The binder in this study covered a patch of adenylate kinase from Nostoc linckia made up of a helix near the start of the chain, the last helix, the tail beyond it and some neighbouring loops. It was a helical minibinder of 89 residues. All structures and binding effects described here are computed predictions, with no measurement behind them.

Target sequence: MRIILLSDSNSIKNVQGKKLAEFYTTSYYDWQFLDDPAVVEAAKDILLKPSWIIDSFPRNLSQCRMITEFDFAIYLKLNQESGKLKEVLQYFQQQNRLTTLNASIETETLFGEILDAILPF

Starting binder: NLLALLDDETIEEILDNFKDEKEKELGKEFLYEMREKAIKEYEKSGKDPKKILKSVSKEERKKILEENAMKLYRFVKSKVKEKLEELSQ

Structure prediction before any mutation:
């Protein structure tokens, strides 16, 4: 089970990523404090593993192309979008591989929406 | 999440992929636990997990379960291996 979490909010990704990791007993990787060279190095070996939940990667098109196998790309959308994720969102949307959820809802409700989106898991 | 919706027949189909009886027993325990845990999370969310499948035909449901059965097996197998490694320490 390989999940990419995308959002303009680090706190929303962190809350939902931790809940997913606890529920499935799967490693959650929050790379928000790594620069681009460091996150590329950190991701290389992790992306090869059979199960992961990643946060703050990919950040650009070059990094998107490093992900050869994944199950879900989930965008936790807020009302105001920064535009920082536009390239990444378009990459997954063009493949019809992007799931967009309203992140302005209550935490437990949003987790249920995520569970609905991650078939079969 | 299909874990909340697994019937006993589907659980047995997933478990039939195991060759080792100890692994199969651990996989069964894990699947029942995950089903109960998924049901509880849906209750907290206020969502009905059955709604995932209401918009699809019986033929589409069967296709979804068949296409996903191997993914579920691989997930369960990875958790069984983690458990066995933990017990060996």
């Amino acid at each position: 089970m390989r999940i990419i979490l995308l959002s303009d909010s680090n706190s929303i990704k962190n809350v939902q990523g931790k809940k997913l990791a606890e529920f499935y007993t799967t490693s959650y990787y929050d790379w928000q404090f790594l620069d681009d060279p460091a996150v590329v190095e950190a991701a290389k070996d992790i992306l090869l593993k059979p199960s992961w939940i990643i946060d703050s990667f990919p950040r650009n098109l070059s990094q998107c192309r490093m992900i050869t196998e994944f199950d879900f790309a989930i965008y936790l959308k807020l009302n105001q979008e920064s535009g920082k994720l536009k390239e990444v969102l378009q990459y997954f949307q063009q493949q019809n591989r992007l799931t967009t959820l309203n992140a302005s809802i209550e935490t437990e409700t949003l987790f249920g929406e995520i569970l609905d989106a991650i078939l079969p898991f | 999440n299909l874990l909340a919706l697994l019937d006993d027949e589907t659980i047995e189909e997933i478990l039939d992929n195991f060759k080792d009886e100890k692994e199969k027993e651990l996989g069964k325990e894990f699947l029942y636990e995950m089903r109960e845990k998924a049901i509880k999370e849906y209750e907290k969310s206020g969502k009905d997990p059955k709604k995932i499948l209401k918009s699809v035909s019986k033929e589409e449901r069967k296709k979804i379960l068949e296409e996903n059965a191997m993914k579920l097996y691989r997930f369960v197998k990875s958790k069984v291996k983690e458990k066995l490694e933990e017990l060996s320490q």

Each trial mutated the template, meaning the best binder so far, and was compared with it.

## Trial 1: Positions 41, 45 and 75

With Glu41→Gln/Ser45→Glu/Phe75→Ile, the binder was predicted to bind more strongly, and it became the template. Glu41 had sat near the target's Glu108, where like charges repel. Neutral Gln41 hydrogen-bonded to that residue's side chain and backbone and packed against target Phe111 and Leu115. Further along the binder's second helix, Glu45 rested on Glu108, which serine had only grazed. In the fourth helix, Ile75 traded target Tyr24 and Phe121 for Met1 and Leu119. Relieving the repulsion plausibly helped, but the pose also shifted, and no mutation was tested alone.

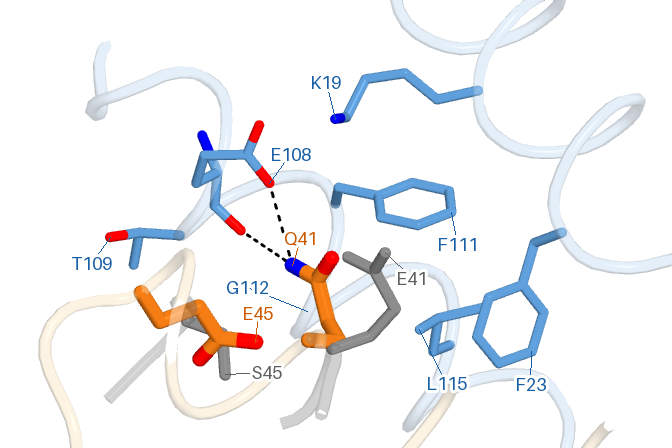
Glu41→Gln and Ser45→Glu near target Phe23, Glu108, Phe111 and Leu115, with old side chains gray, new ones orange and target residues blue. Dashes in these pictures mark polar contacts in a single prediction; a bond that most other predictions lack is treated as absent in the text.

## Trial 2: Positions 1, 82 and 85

When Asn1→Lys/Glu82→Met/Glu85→Asp was introduced, the modelled complex was much weaker. Asn1, in the binder's opening loop, had hydrogen-bonded to target Leu115, Asp116 and Leu119, whereas lysine simply lay against Phe121. Met82 packed on target Ser51, and Asp85 made no lasting contact. The binder's Leu2 also lost its backbone hydrogen bond to Leu119, suggesting a loosened loop.

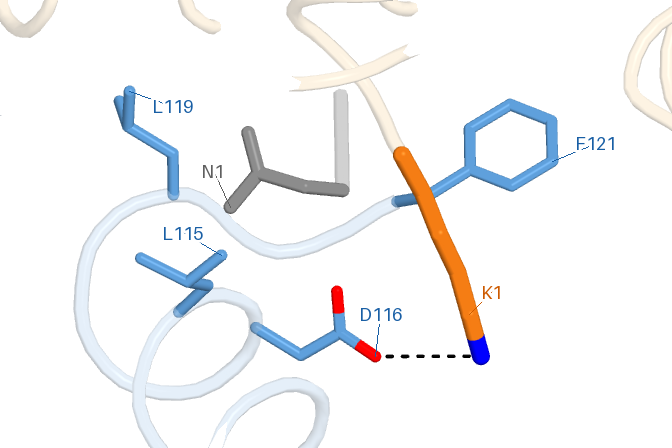
Asn1→Lys beside target Leu115, Asp116, Leu119 and Phe121.

## Trial 3: Positions 34, 45 and 56

In the model, Met34→Ile/Glu45→Lys/Val56→Ala left the binder far worse at binding. Lys45 gained a hydrogen bond to the backbone of target Glu108. However, branched Ile34 hardly reached target Phe23 and Tyr24, where flexible methionine had packed, and little Ala56 gave up valine's contact with Phe121. The lost hydrophobic packing may have outweighed the polar gain.

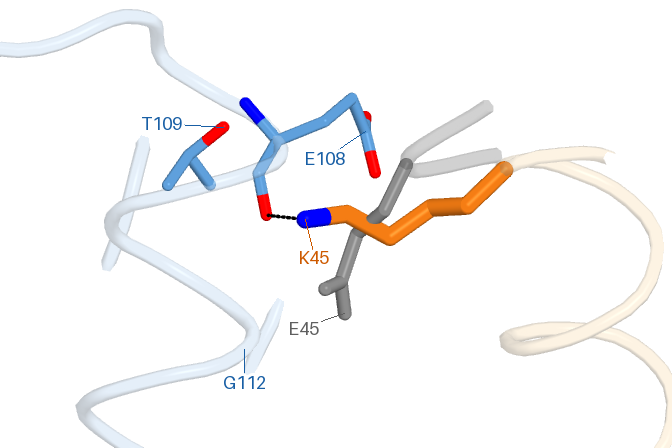
Glu45→Lys beside target Glu108, Thr109 and Gly112.

## Trial 4: Position 3

Carrying Leu3→Val, the binder was expected to bind less strongly. Leucine had reached from the opening loop to both Phe23 and Leu119 of the target. Valine, one carbon shorter, only brushed Leu119, and binder Leu2 again lost its backbone bond. This spot seemed to need leucine's reach.

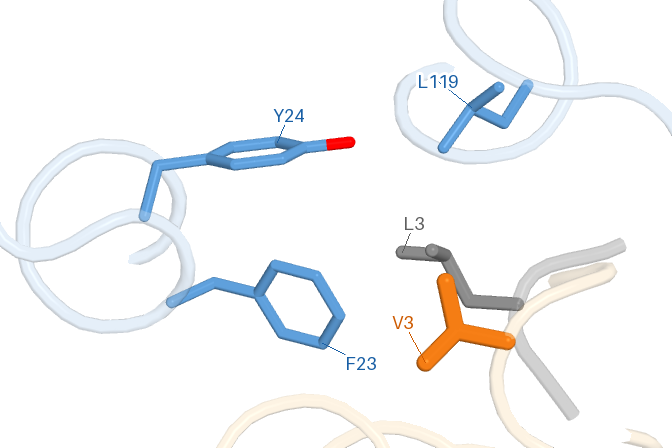
Leu3→Val near target Phe23, Tyr24 and Leu119.

## Trial 5: Position 5

Introducing Leu5→Phe made the predicted complex tighter, and the mutation joined the template. Both side chains packed from the opening loop against the target's terminal Phe121, but an aromatic ring probably offered it a broader face. The binder's Arg61 also came to rest on Phe121. The gain came even though binder Asn1 lost hydrogen bonds to target Leu115 and Leu119.

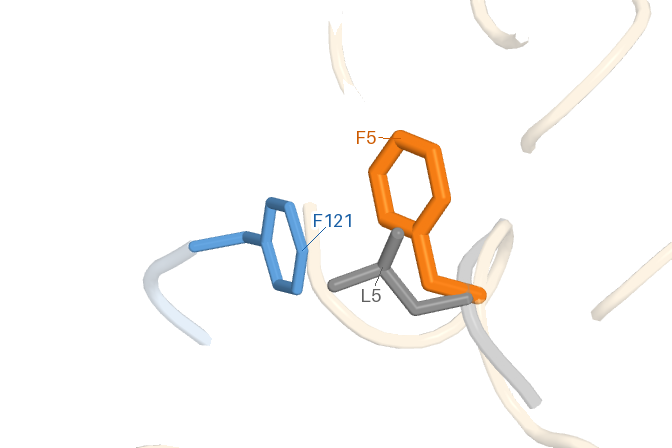
Leu5→Phe next to target Phe121.

## Trial 6: Positions 3, 41 and 75

Leu3→Tyr/Gln41→Glu/Ile75→Phe appeared to leave the binder much worse at binding, and the model could not place it reliably. The mutations restored an acid where Gln41 had bonded to target Glu108, and put rings in place of two residues that had packed on Leu119. The starting binder had tolerated Glu41 and Phe75, so bulky Tyr3 was a suspect, though an unproven one.

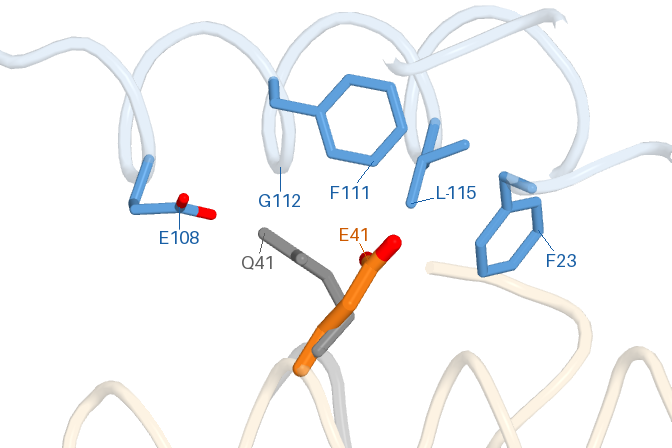
Gln41→Glu laid onto the template's pose, near target Phe23, Glu108, Phe111 and Leu115.

## Trial 7: Positions 38, 68 and 71

With Ala38→Trp/Asn68→Phe/Lys71→Gln, the binder was predicted to bind far less strongly and had no dependable pose. Ala38 and Asn68 had lightly touched target Phe23 and Pro120, respectively, and there may have been no room for large rings. Lys71 had packed on target Phe72 and Leu119 and hydrogen-bonded to the backbone of Ile118, a role that shorter glutamine might not fill.

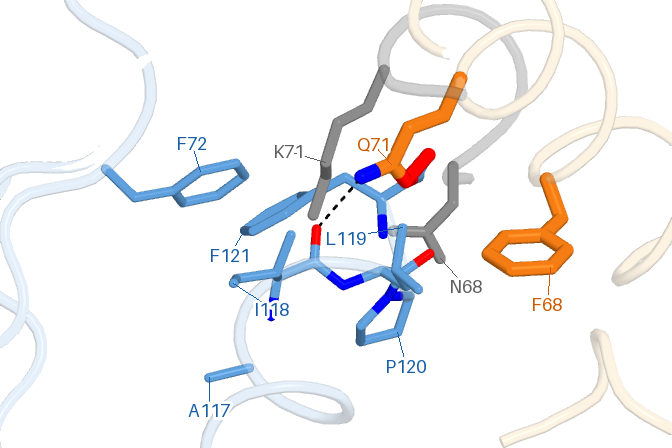
Lys71→Gln and Asn68→Phe near target Phe72, Ile118, Leu119 and Pro120.

## Trial 8: Position 82

When Glu82→Ala was introduced, the computed complex was much weaker. Glu82, late in the fourth helix, had only skimmed target Thr25, Thr26 and Ser51, and alanine just as lightly touched Pro50 and Ser51. Elsewhere, binder Met34 lost its packing on target Phe23. The local contacts did not explain so large a drop.

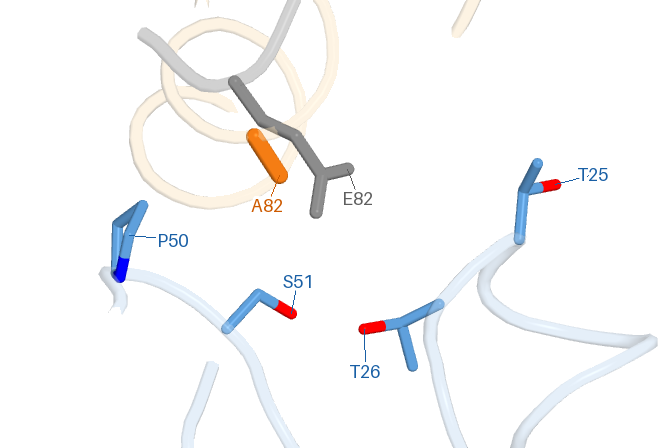
Glu82→Ala near target Thr25, Thr26, Pro50 and Ser51.

## Trial 9: Positions 2, 52 and 78

In the model, Leu2→Ile/Ile52→Leu/Ser78→Gln left the binder worse at binding. Ile2 still packed on target Leu119 and Phe121 but lacked leucine's backbone hydrogen bond, perhaps because branching near the main chain restricted the loop. Leu52, in the third helix, lost isoleucine's contact with Phe121. Gln78 packed on target Pro50 instead of bonding to its backbone as serine had.

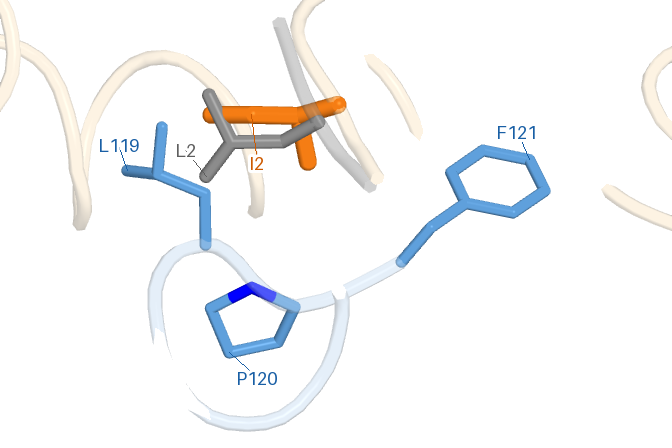
Leu2→Ile beside target Leu119, Pro120 and Phe121.

## Trial 10: Position 79

Given Lys79→Arg, the binder was expected to bind less strongly. Arginine kept lysine's charge and its hydrogen bond from the fourth helix to the backbone of target Thr25, and added packing there. Nothing local accounted for the decline, although binder Met34 again slipped off target Phe23.

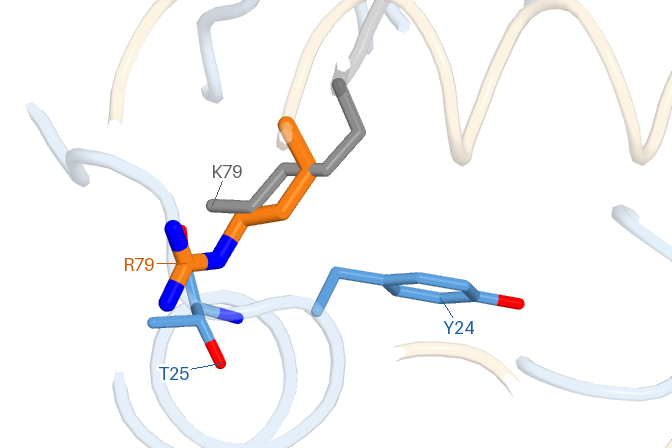
Lys79→Arg beside target Tyr24 and Thr25.

## Trial 11: Positions 64 and 79

Introducing Ile64→Val/Lys79→Met gave a tighter predicted complex, and both mutations entered the template. Val64, in the fourth helix, kept isoleucine's contact with target Phe121. Met79 exchanged the hydrogen bond to target Thr25 for packing on Tyr24, whose ring suits a flexible nonpolar partner. Binder Asn1 also regained its bonds to Leu115 and Leu119, and Phe30 met target Thr25. Methionine was a plausible contributor, but it was not tested separately.

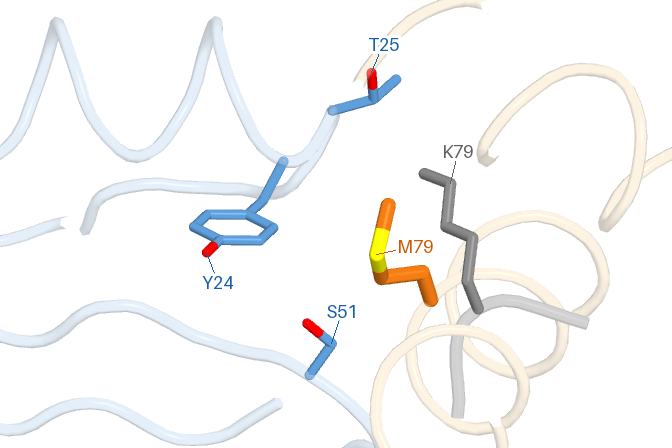
Lys79→Met near target Tyr24, Thr25 and Ser51.

## Trial 12: Positions 37, 78 and 79

Lys37→Ile/Ser78→Phe/Met79→Phe appeared to make the binder far worse at binding, with no trustworthy placement in the model. Lys37 and Ser78 had hydrogen-bonded to the backbones of target Glu22 and Met1, respectively, which their nonpolar replacements' side chains could not do. Two adjacent rings may also have crowded the area around target Tyr24, where Met79 had fitted.

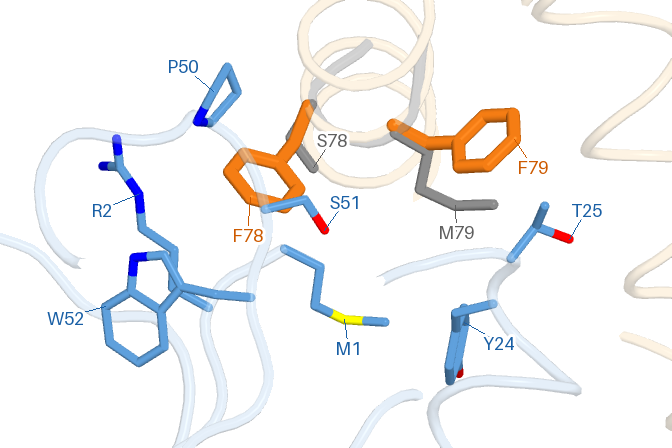
Ser78→Phe and Met79→Phe laid onto the template's pose, near target Met1, Tyr24, Pro50 and Ser51.

## Trial 13: Position 60

With Glu60→Ile, the binder was predicted to bind less strongly. Both residues, early in the fourth helix, scarcely touched target Phe121, so the added hydrophobicity bought no packing. Binder Leu72 lost contact with target Leu119, but the cause of the decline remained unclear.

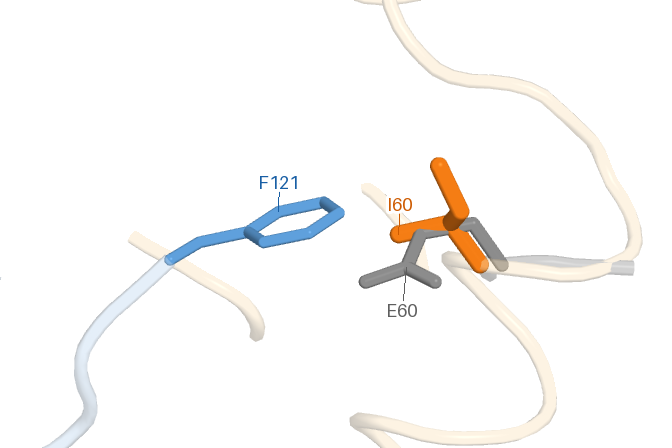
Glu60→Ile near target Phe121.

## Trial 14: Positions 1, 2 and 45

When Asn1→Leu/Leu2→Trp/Glu45→Asn was introduced, the modelled complex was much weaker. Leu1 packed on target Leu115 and Asp116 but could not reproduce asparagine's side-chain hydrogen bonds. Trp2 spread across target Leu119, Pro120 and Phe121 and bonded to Leu119, yet leucine's backbone-to-backbone pairing was gone. Asn45 swapped packing on target Glu108 for a bond to its backbone. Extra bulk seemed a poor substitute for the loop's original hydrogen bonding.

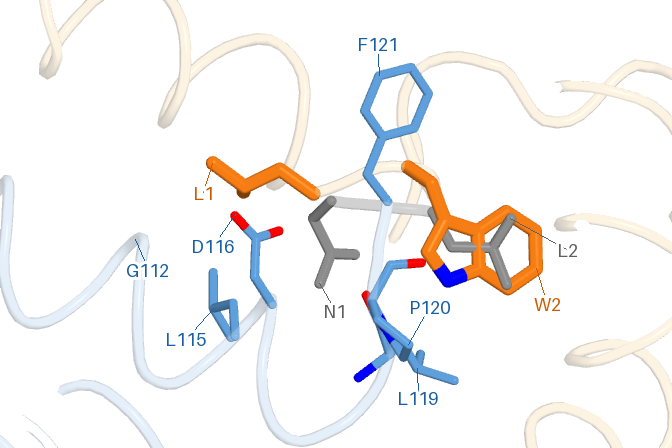
Asn1→Leu and Leu2→Trp near target Leu115, Asp116, Leu119 and Phe121.

## Trial 15: Positions 5, 60 and 82

In the model, Phe5→Val/Glu60→Leu/Glu82→Pro left the binder worse at binding. Val5 still met target Phe121, though with less surface to offer, and Leu60 made no steady contact. Pro82 packed on target Pro50, whereas glutamate had by now settled on Ser51. Binder Lys81 and Glu85 both lost Pro50, possibly because proline distorted their helix.

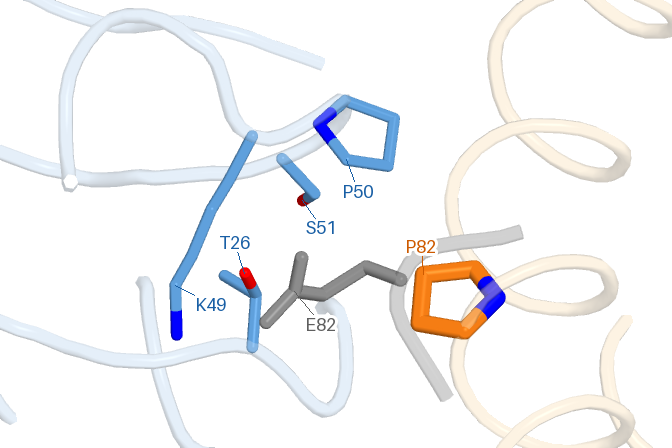
Glu82→Pro near target Thr26, Lys49, Pro50 and Ser51.

## Trial 16: Position 2

With Leu2→Trp alone, the binder was expected to bind far less strongly. Tryptophan retained the packing on target Leu119 and Phe121, but again replaced the backbone-to-backbone pairing with a different bond to Leu119. Binder Asn1 lost its own bond to that residue, and Met34 left target Phe23. The large ring probably disturbed the loop, and could by itself have explained trial 14.

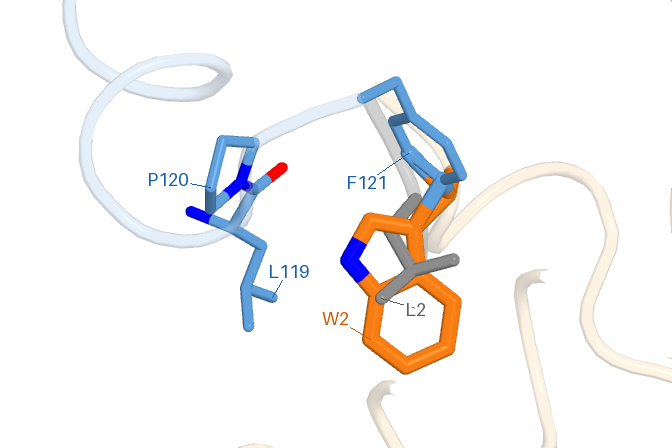
Leu2→Trp beside target Leu119, Pro120 and Phe121.

## What the predictions favor

The best design came from trial 11 and carried Leu5→Phe/Glu41→Gln/Ser45→Glu/Ile64→Val/Phe75→Ile/Lys79→Met. It had a confidently modelled interface and was predicted to bind far better than the starting binder.

Final binder: NLLAFLDDETIEEILDNFKDEKEKELGKEFLYEMREKAIKQYEKEGKDPKKILKSVSKEERKKVLEENAMKLYRIVKSMVKEKLEELSQ

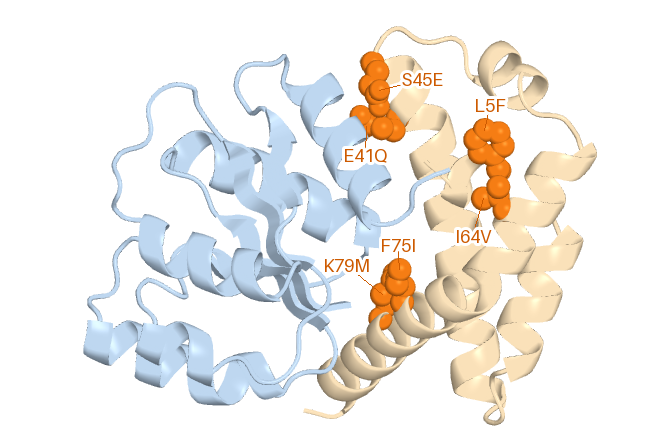
The final complex, with the target pale blue, the binder pale orange and side chains that differ from the start as orange spheres.

The predictions favor a closely fitted opening loop against the target's tail: Asn1 to hydrogen-bond to its backbone, Leu2 to pair with Leu119, Leu3 to reach both Leu119 and Phe23, and aromatic Phe5 to meet Phe121. Single mutations support the choices at positions 2, 3 and 5.

Elsewhere, the evidence comes mostly from grouped mutations. It favors flexible or medium-sized nonpolar side chains, with binder Met34, Ile75 and Met79 around target Tyr24, and Val56 and Val64 against Phe121. Neutral, polar Gln41 suits target Glu108, while binder Lys37, Ser78 and Lys71 supply hydrogen bonds to the target's backbone. Glu60 and Glu82 are worth keeping, although their contacts do not show why.

The predictions argue against tryptophan at binder position 2, a shorter side chain at 3, arginine at 79 and several new rings at once. They also favor preserving Leu2's backbone pairing and Met34's packing on target Phe23, both of which repeatedly disappeared in designs predicted to bind more weakly.